# Stappia histidine kinase: a three-helix minibinder

One tryptophan stands out on this face of the target, a histidine kinase from a Stappia species. It lies among hydrophobic and charged neighbours, so a binder has to satisfy both. The binder is a 65-residue minibinder. Structures and outcomes alike are computed: each mutation's effect is inferred from how a structure prediction model rates the interface, and nothing has been measured.

Target sequence: MRNAFLVLALSIGFPTGSTAFAMDADQRSASGTAQLSAGEIERRRTKLRTQSAGASASRLRADVIELAKLAKAHVADVGPSQAVRDFADREWTRLANGLHLWGVTMTGESWFDMGHPELVGTNASAMSDIEGRYWARLARESAEGTGKAVFSLVFPHPRTRQSATGYHTCFLMPDRIRILCAGAFEDKNG

Starting binder sequence: MTKEEIIELIKEYKKYKKSLKSKSSKNRKLTFELQIAIIKYLQRFLPDDEYKDFDELLEKFDKIS

Backbone model:
């Protein structure tokens, strides 16, 4: 009689699958873009390093959408703090066609910019590009889905200092305060 | 950028604004550079201020300088 109850207790005490599934569920519930593995992010990011100079406007728009998608997936994969540290590293900054990451907050403060680092710490809400476009407002509209998903700006190119047309798209970071954007520059000869 | 350098750029901006070339690419580029320089300078004294446009930036720069 005592041995039958011990056998049942041992059977009940072996739910190994629920612990593993609980960890997977927690990781997946924290991820908005869990479809992309770290290996896929790396492979697709690497393709953005090898694009030819002088890419068309159509290609540049596609490339900023791709970079933004990969950045968003990376934030989901490693968390926002680690992702932001990574975005300053050469694996995310050594990209073709001036592809870069930048960000403003929902109130327009520049918090990150690998193309124009001199803007970081400024409030850009009243700033306009060379053609009179308000980039912090356009970034907010892109991230909220209330405007153009991809928008254009004219900025001094970070290396040449010449005015260059660029294309941008943005998403809202998990804190719902920071906006992260991908941008690219047209090659003026291109 | 120093306060004195910003003052000299504002003088150049005002020359283009008075001319028929106020909307020229040169004046728009100068406006772009000035807004960055002025914001960086003002944030040393008014770190939490928000601004509506470039004219407000110029006005606040005058008051502090």
């Amino acid at each position: 009689m005592r041995n039958a109850f011990l056998v049942l207790a041992l059977s009940i005490g072996f739910p190994t699958g629920s612990t593993a599934f609980a960890m997977d569920a927690d990781q997946r519930s924290a991820s908005g873009t869990a479809q992309l593995s770290a290996g896929e992010i790396e492979r697709r990011r690497t393709k953005l390093r090898t694009q030819s100079a002088g890419a068309s406007a159509s290609r540049l728009r596609a490339d900023v959408i791709e970079l933004a998608k990969l950045a968003k997936a990376h934030v989901a994969d490693v968390g926002p703090s680690q992702a932001v540290r990574d975005f300053a590293d050469r694996e995310w900054t050594r990209l073709a066609n001036g592809l870069h990451l930048w960000g403003v907050t929902m109130t327009g403060e520049s918090w990150f910019d690998m193309g124009h680092p001199e803007l970081v710490g400024t409030n850009a809400s009243a700033m306009s590009d060379i053609e009179g476009r308000y980039w912090a407002r356009l970034a907010r509209e892109s991230a909220e889905g209330t405007g153009k998903a991809v928008f254009s700006l004219v900025f001094p190119h970070p290396r040449t200092r010449q005015s260059a047309t660029g294309y941008h798209t943005c998403f809202l970071m998990p804190d719902r305060i920071r906006i992260l954007c991908a941008g690219a520059f047209e090659d003026k000869n291109g | 950028m120093t306060k004195e350098e910003i003052i000299e750029l504002i003088k150049e901006y005002k020359k283009y604004k008075k001319s028929l070339k106020s909307k020229s690419s040169k004046n728009r580029k100068l406006t772009f550079e000035l807004q960055i320089a002025i914001i960086k300078y003002l944030q040393r004294f008014l770190p939490d201020d928000e601004y509506k446009d470039f004219d407000e930036l110029l006005e606040k720069f005058d008051k502090i300088s």

The tryptophan is the target's Trp135. Near it are Ile130, Phe155 and Pro156, with the acidic Asp129 and Glu131 alongside. The binder meets this patch mainly through its second helix, where Phe32 sits against Trp135. Further along that helix, Ile39 reaches the target's Thr122 and Met127. Each variant below is compared with the working design, the best one so far.

## F32Q

This variant replaces the aromatic side chain in the middle of the binder's helix 2, and it is predicted to bind worse. In the working design, Phe32 touches the target's Asp129, Ile130, Trp135, Phe155 and Pro156. Gln32 cannot be placed reliably. A likely reason is polarity: glutamine is a poor substitute for phenylalanine in a greasy, aromatic pocket. The working design stays as it was.

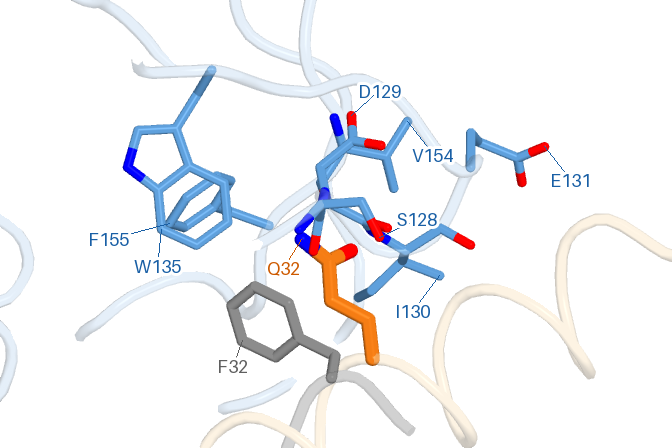
Close-up of F32Q, laid onto the earlier design's pose, with the old side chain gray, the new one orange and target residues, including Ile130, Trp135 and Phe155, blue. These views use one predicted model apiece and draw its polar contacts as dashes; only those that persist from model to model count as bonds in the text.

## R28K and D62N

One mutation is in helix 2 and the other in helix 3; together they rank far higher. Arg28 rests on the target's Ile130 and forms a salt bridge with Glu131. Lys28 keeps the first contact but not, in this model, the second. Residue 62 has no steady target contact before or after. Elsewhere, the binder's Leu20 gains Ile130, Phe32 gains Leu119, and the backbone of Asp49 hydrogen-bonds to Asn123, while Lys40 leaves Glu118. The contacts don't show which mutation matters. Both are carried forward.

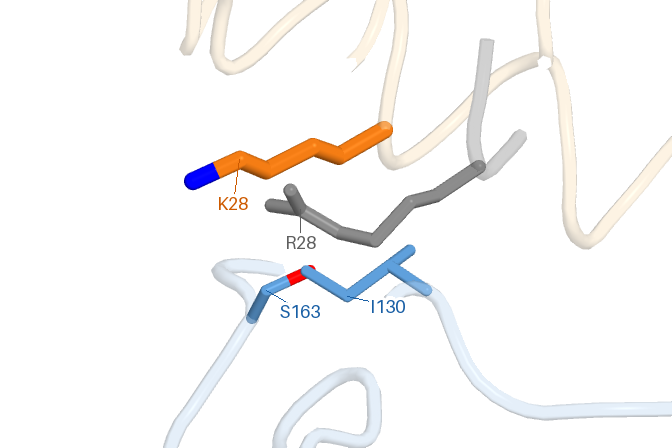
Close-up of R28K, with the old binder laid onto the new pose and the target's Ile130 and Ser163 drawn.

## I39M and F54E

Here two hydrophobic binder residues change, one in helix 2 and one in helix 3, and predicted affinity is far lower. Ile39 touches the target's Thr122 and Met127; Met39 keeps only Met127. Phe54 sits against Ala126, whereas Glu54 hydrogen-bonds to Tyr134 instead. Phe32 also loses Leu119 and Pro156. Swapping a hydrophobic side chain for a charged one at 54 may contribute, but the two effects can't be separated. Neither mutation is kept.

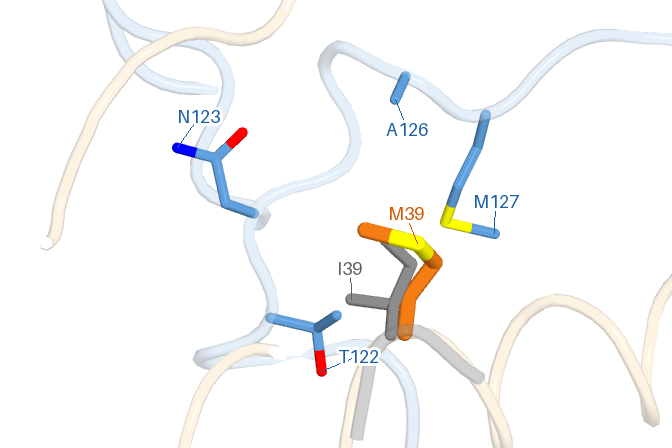
Close-up of I39M, with the target's Thr122, Asn123, Ala126 and Met127 drawn.

## S25K, Q35W and I39N

These three mutations all fall in helix 2, and the variant is expected to bind far worse. Beforehand, Ser25 hydrogen-bonds to the target's Gln162, Gln35 touches Met127 and hydrogen-bonds to the backbone of Ser128, and Ile39 holds Thr122 and Met127. None of the replacements can be placed with confidence. Polar asparagine seems ill suited to Ile39's hydrophobic contact, though the blame can't be assigned. The working design is unchanged.

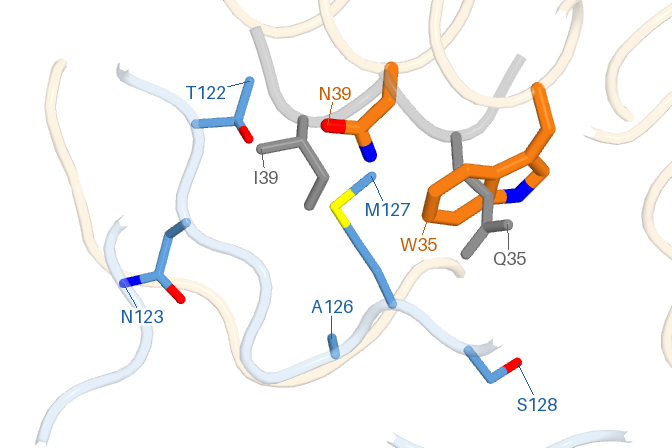
Close-up of Q35W and I39N, with target residues including Thr122, Met127 and Ser128 drawn.

## I39L

Moving a single branch point in the side chain of residue 39 is predicted to hurt binding. Leu39 still touches the target's Met127 but loses Thr122. The binder's Leu20 and Lys28 also come away from Ile130, and Phe32 from Leu119. Leucine is as greasy and as large as isoleucine, so the difference probably lies in side-chain shape. Ile39 stays.

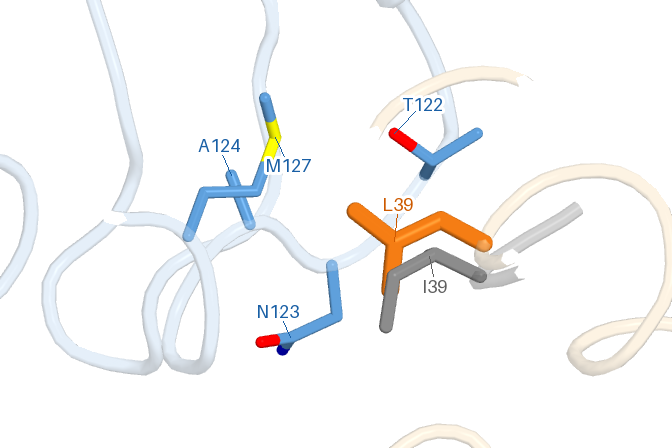
Close-up of I39L, with the target's Thr122, Asn123, Ala124 and Met127 drawn.

## R44K

This mutation exchanges one positive side chain for another near the end of helix 2, and it ranks higher. Residue 44 has no steady target contact in either version. The recorded gains are elsewhere: the binder's Lys28 forms a salt bridge with Glu131, and Lys29 touches Pro156 and hydrogen-bonds to the backbone of Arg161. Leu20 and Lys28 leave Ile130, and Phe32 leaves His116. Nothing at position 44 itself explains the improvement. R44K joins the working design.

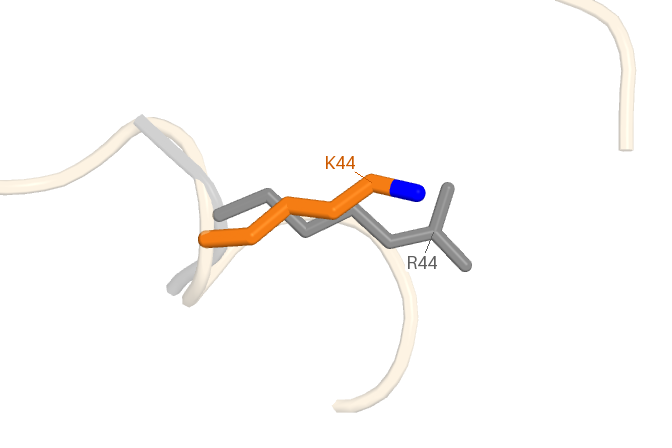
Close-up of R44K, where no target residue is close enough to be drawn.

## K29L, L58V and S65Q

The mutations fall in helix 2, helix 3 and the C-terminal loop, and the variant is predicted to bind better. Lys29 rests on the target's Pro156 and hydrogen-bonds to the backbone of Arg161. Leu29 gives up that hydrogen bond but touches both Ile130 and Pro156, a setting that plausibly suits a hydrophobic side chain. Residues 58 and 65 make no steady target contact before or after. The binder's Ile36 gains Glu118, Lys40 stops resting on it, and Gln43 trades Gly121 and Thr122 for Asn123. All three mutations are carried forward, their separate effects unknown.

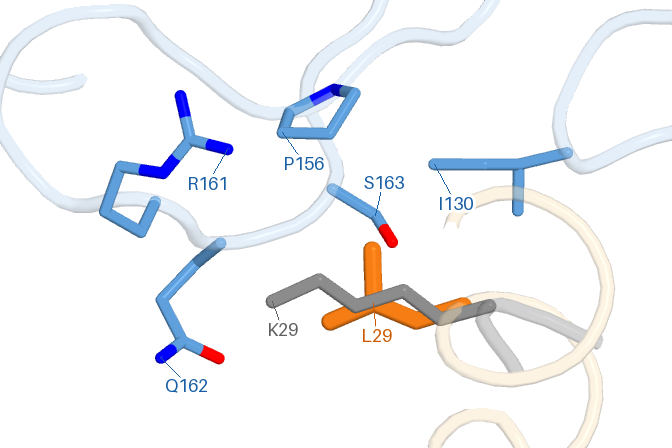
Close-up of K29L, with target residues including Ile130, Pro156 and Arg161 drawn.

## E56D

Shortening this acidic residue in helix 3 leaves the ranking about the same. Neither Glu56 nor Asp56 has a steady target contact, and no other contact changes. The charge is also preserved, which fits the flat result. The working design keeps Glu56.

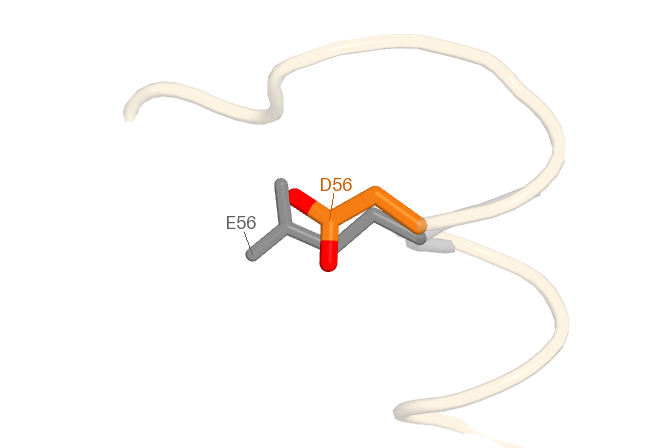
Close-up of E56D, where no target residue is close enough to be drawn.

## D53E

Lengthening the acidic side chain in the loop before helix 3 ranks far lower. Asp53 rests on the target's Tyr134; Glu53 only grazes Tyr134 and Ala126, and the whole binder shifts. Ile39 loses Thr122, while Ile36 gains Met127. Because the charge is unchanged, the extra length is the likelier problem. Asp53 stays.

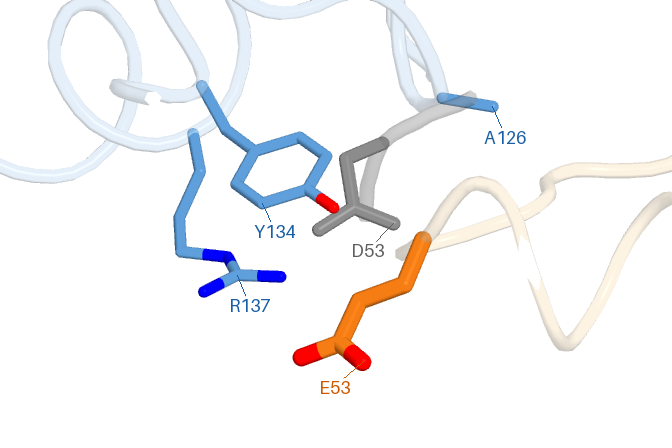
Close-up of D53E, with the old binder laid onto the new pose and the target's Ala126, Tyr134 and Arg137 drawn.

## S25K

On its own, this mutation near the start of helix 2 makes practically no difference to predicted binding. In the present working design, neither Ser25 nor Lys25 steadily touches the target. The binder's Lys40 loses its hydrogen bond to the backbone of Glu118, evidently at little cost. Ser25 is retained.

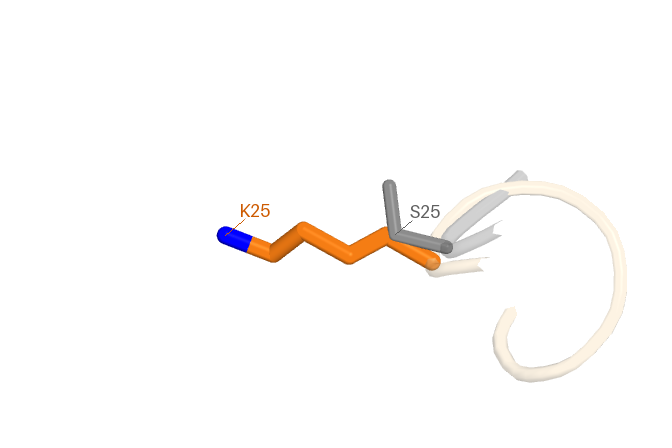
Close-up of S25K, where no target residue is close enough to be drawn.

## K28I

Replacing this charged helix 2 residue with a hydrophobic one is predicted to weaken binding. Lys28 has a salt bridge with the target's Glu131; Ile28 sits against Ile130 instead. The pose shifts, and the binder's Leu29 and Phe32 both lose Ile130. Losing the positive charge beside Glu131 is a reasonable explanation. Lys28 stays.

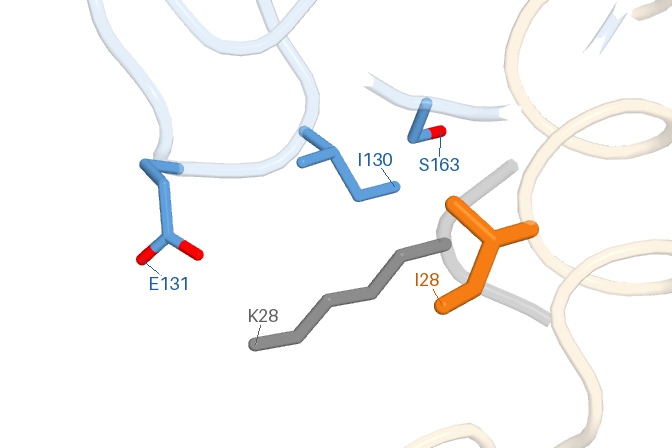
Close-up of K28I, with the target's Ile130, Glu131 and Ser163 drawn.

## N27Y and K28P

These neighbouring helix 2 mutations are together expected to hurt badly. Residue 27 has no steady target contact before or after. Pro28 touches the target's Ile130 but can't replace the salt bridge to Glu131, since it carries no side-chain charge. The pose shifts again, and Leu29 and Phe32 lose Ile130. How much N27Y adds is unknown. The working design holds.

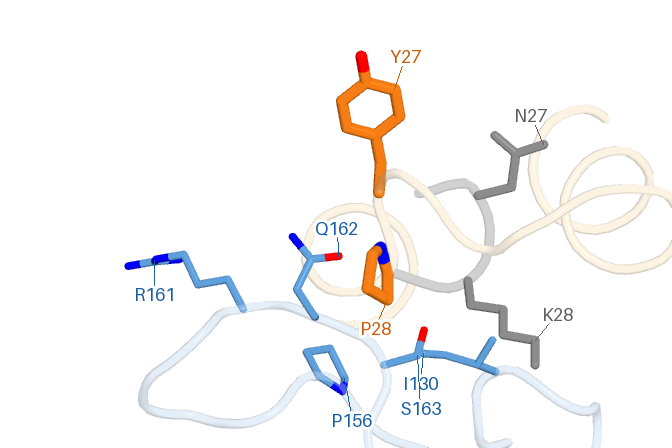
Close-up of N27Y and K28P, with the old binder laid onto the new pose and target residues including Ile130, Pro156 and Arg161 drawn.

## S25K, I39F and D55A

Two helix 2 mutations are joined by one in helix 3, and predicted affinity is far lower. Phe39 keeps the target's Met127 but loses Thr122. Lys25 just grazes Ser163, and residue 55 has no steady contact in either version. Phenylalanine may be too bulky at 39, although D55A is untested alone. None of the three is kept.

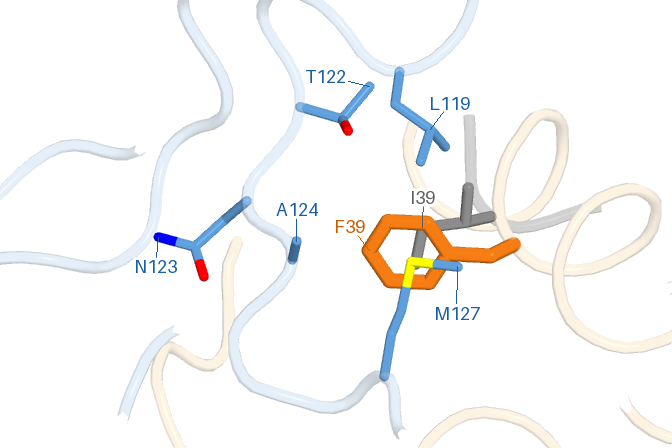
Close-up of I39F, with target residues including Leu119, Thr122 and Met127 drawn.

## L29F, F32M and D53P

This variant alters two helix 2 contacts and the loop aspartate, and it ranks far lower. Leu29 had rested on the target's Ile130 and Pro156, Phe32 on the pocket around Trp135, and Asp53 on Tyr134. None of the new side chains can be placed reliably. Methionine lacks phenylalanine's aromatic ring, a possible factor among three. The working design is untouched.

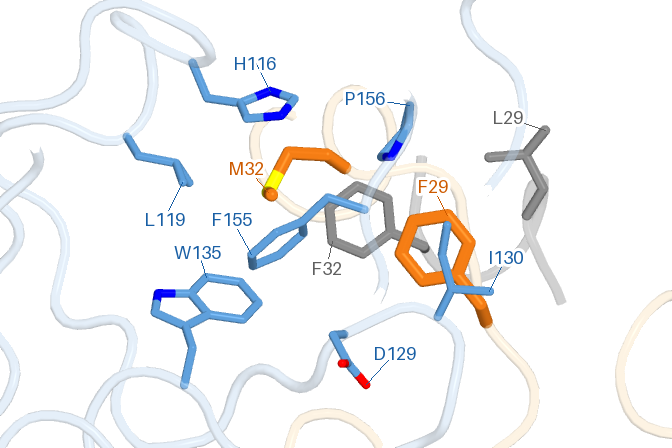
Close-up of L29F and F32M, laid onto the earlier design's pose, with target residues including Ile130, Trp135 and Phe155 drawn.

## K28V, F32M and D53A

Again three contact residues change at once, and the variant is predicted to bind far worse. It gives up Lys28, paired with the target's Glu131, along with Phe32 in the Trp135 pocket and Asp53 beside Tyr134. The replacements have no dependable position. Valine and alanine both remove charge, but the individual effects remain tangled. Nothing is carried forward.

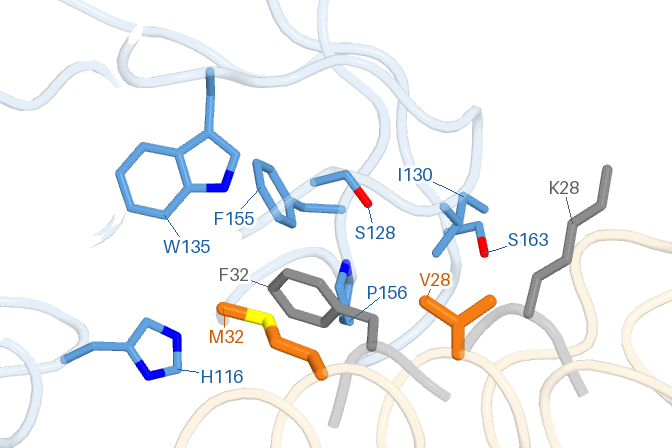
Close-up of K28V and F32M, with target residues including Ile130, Trp135 and Phe155 drawn.

## K17R and I39F

A helix 1 mutation accompanies the phenylalanine at 39, and the pair ranks lower. Residue 17 makes no steady target contact before or after. Phe39 touches the target's Ala126 and Met127 but not Thr122, and Asp53 loses Tyr134. The larger side chain at 39 is again a plausible cause, not an isolated one. Ile39 and Lys17 stay.

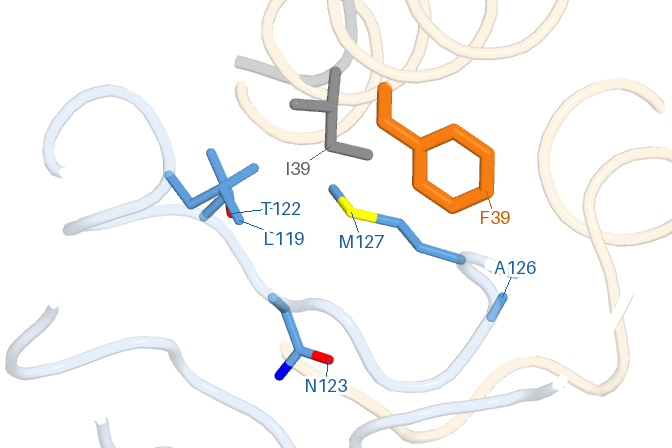
Close-up of I39F, with target residues including Thr122, Ala126 and Met127 drawn.

## Q35R

Putting a longer, positively charged side chain in the middle of helix 2 leaves predicted affinity about level. Arg35 keeps Gln35's contact with the target's Met127 and its hydrogen bond to the backbone of Ser128, and adds one to the backbone of Asp129. Meanwhile Ile39 loses Thr122 and Lys40 its hydrogen bond to Glu118. These gains and losses may roughly cancel. Gln35 is retained.

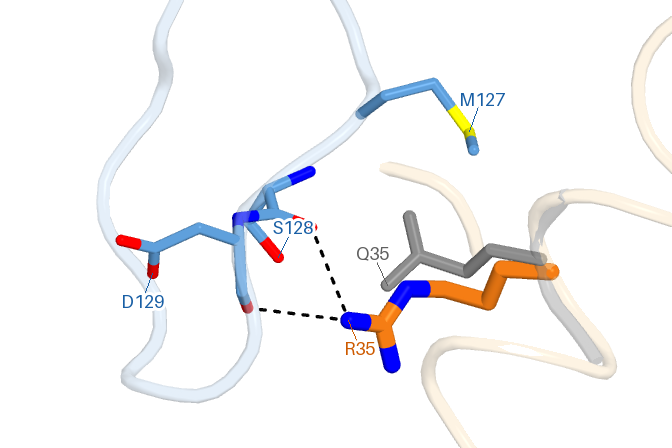
Close-up of Q35R, with the target's Met127, Ser128 and Asp129 drawn.

## F32R

Placing a positive charge at the centre of helix 2's hydrophobic contact is predicted to bind far worse. Phe32 touches the target's Asp129, Ile130, Trp135, Phe155 and Pro156; Arg32 has no trustworthy placement. A charged side chain is probably a poor match for that largely hydrophobic pocket, despite the nearby aspartate. Phe32 stays.

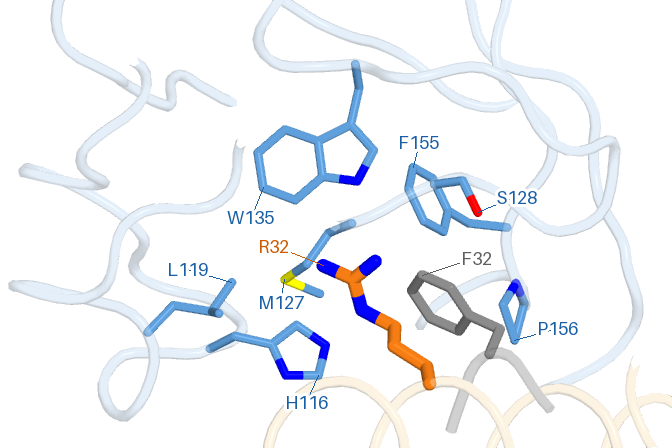
Close-up of F32R, with target residues including Trp135, Phe155 and Pro156 drawn.

## The overall best design

The best design carries R28K, K29L, R44K, L58V, D62N and S65Q, and is predicted to bind far better than the starting binder.

Final binder sequence: MTKEEIIELIKEYKKYKKSLKSKSSKNKLLTFELQIAIIKYLQKFLPDDEYKDFDELVEKFNKIQ

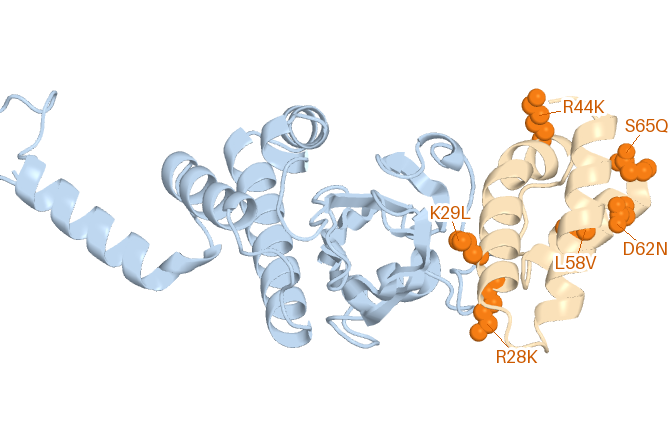
The whole final complex, with the target pale blue, the binder pale orange and the side chains that differ from the start shown as orange spheres.

## What this target wants from a binder

The predictions favor a helix that presents an aromatic side chain to the pocket around the target's Trp135. Phe32 fills that role: glutamine and arginine each fail there alone, and methionine appears only in poor combinations.

At position 39, isoleucine is favored beside Thr122 and Met127. Leucine is worse on its own; methionine, asparagine and phenylalanine fare badly too, but always alongside other mutations. Losing Thr122 is not a sufficient explanation, because Q35R loses it at no clear cost.

Position 28 favors a positive charge near Glu131. Isoleucine is worse alone, and proline and valine belong to far worse combinations. Lysine's advantage over arginine is not isolated from D62N. Next door, leucine at 29 suits Ile130 and Pro156, though its benefit arrives with two other mutations.

Position 35 needs a polar side chain that can reach the backbone of Ser128; glutamine and arginine rank alike. In the loop, keep the short, acidic Asp53 by Tyr134, since even glutamate is far worse.

Avoid polar or charged replacements at 32, and avoid changing several contact residues at once. Away from the interface, expect less certainty: E56D and S25K alone are neutral, yet R44K helps for reasons the contacts do not reveal.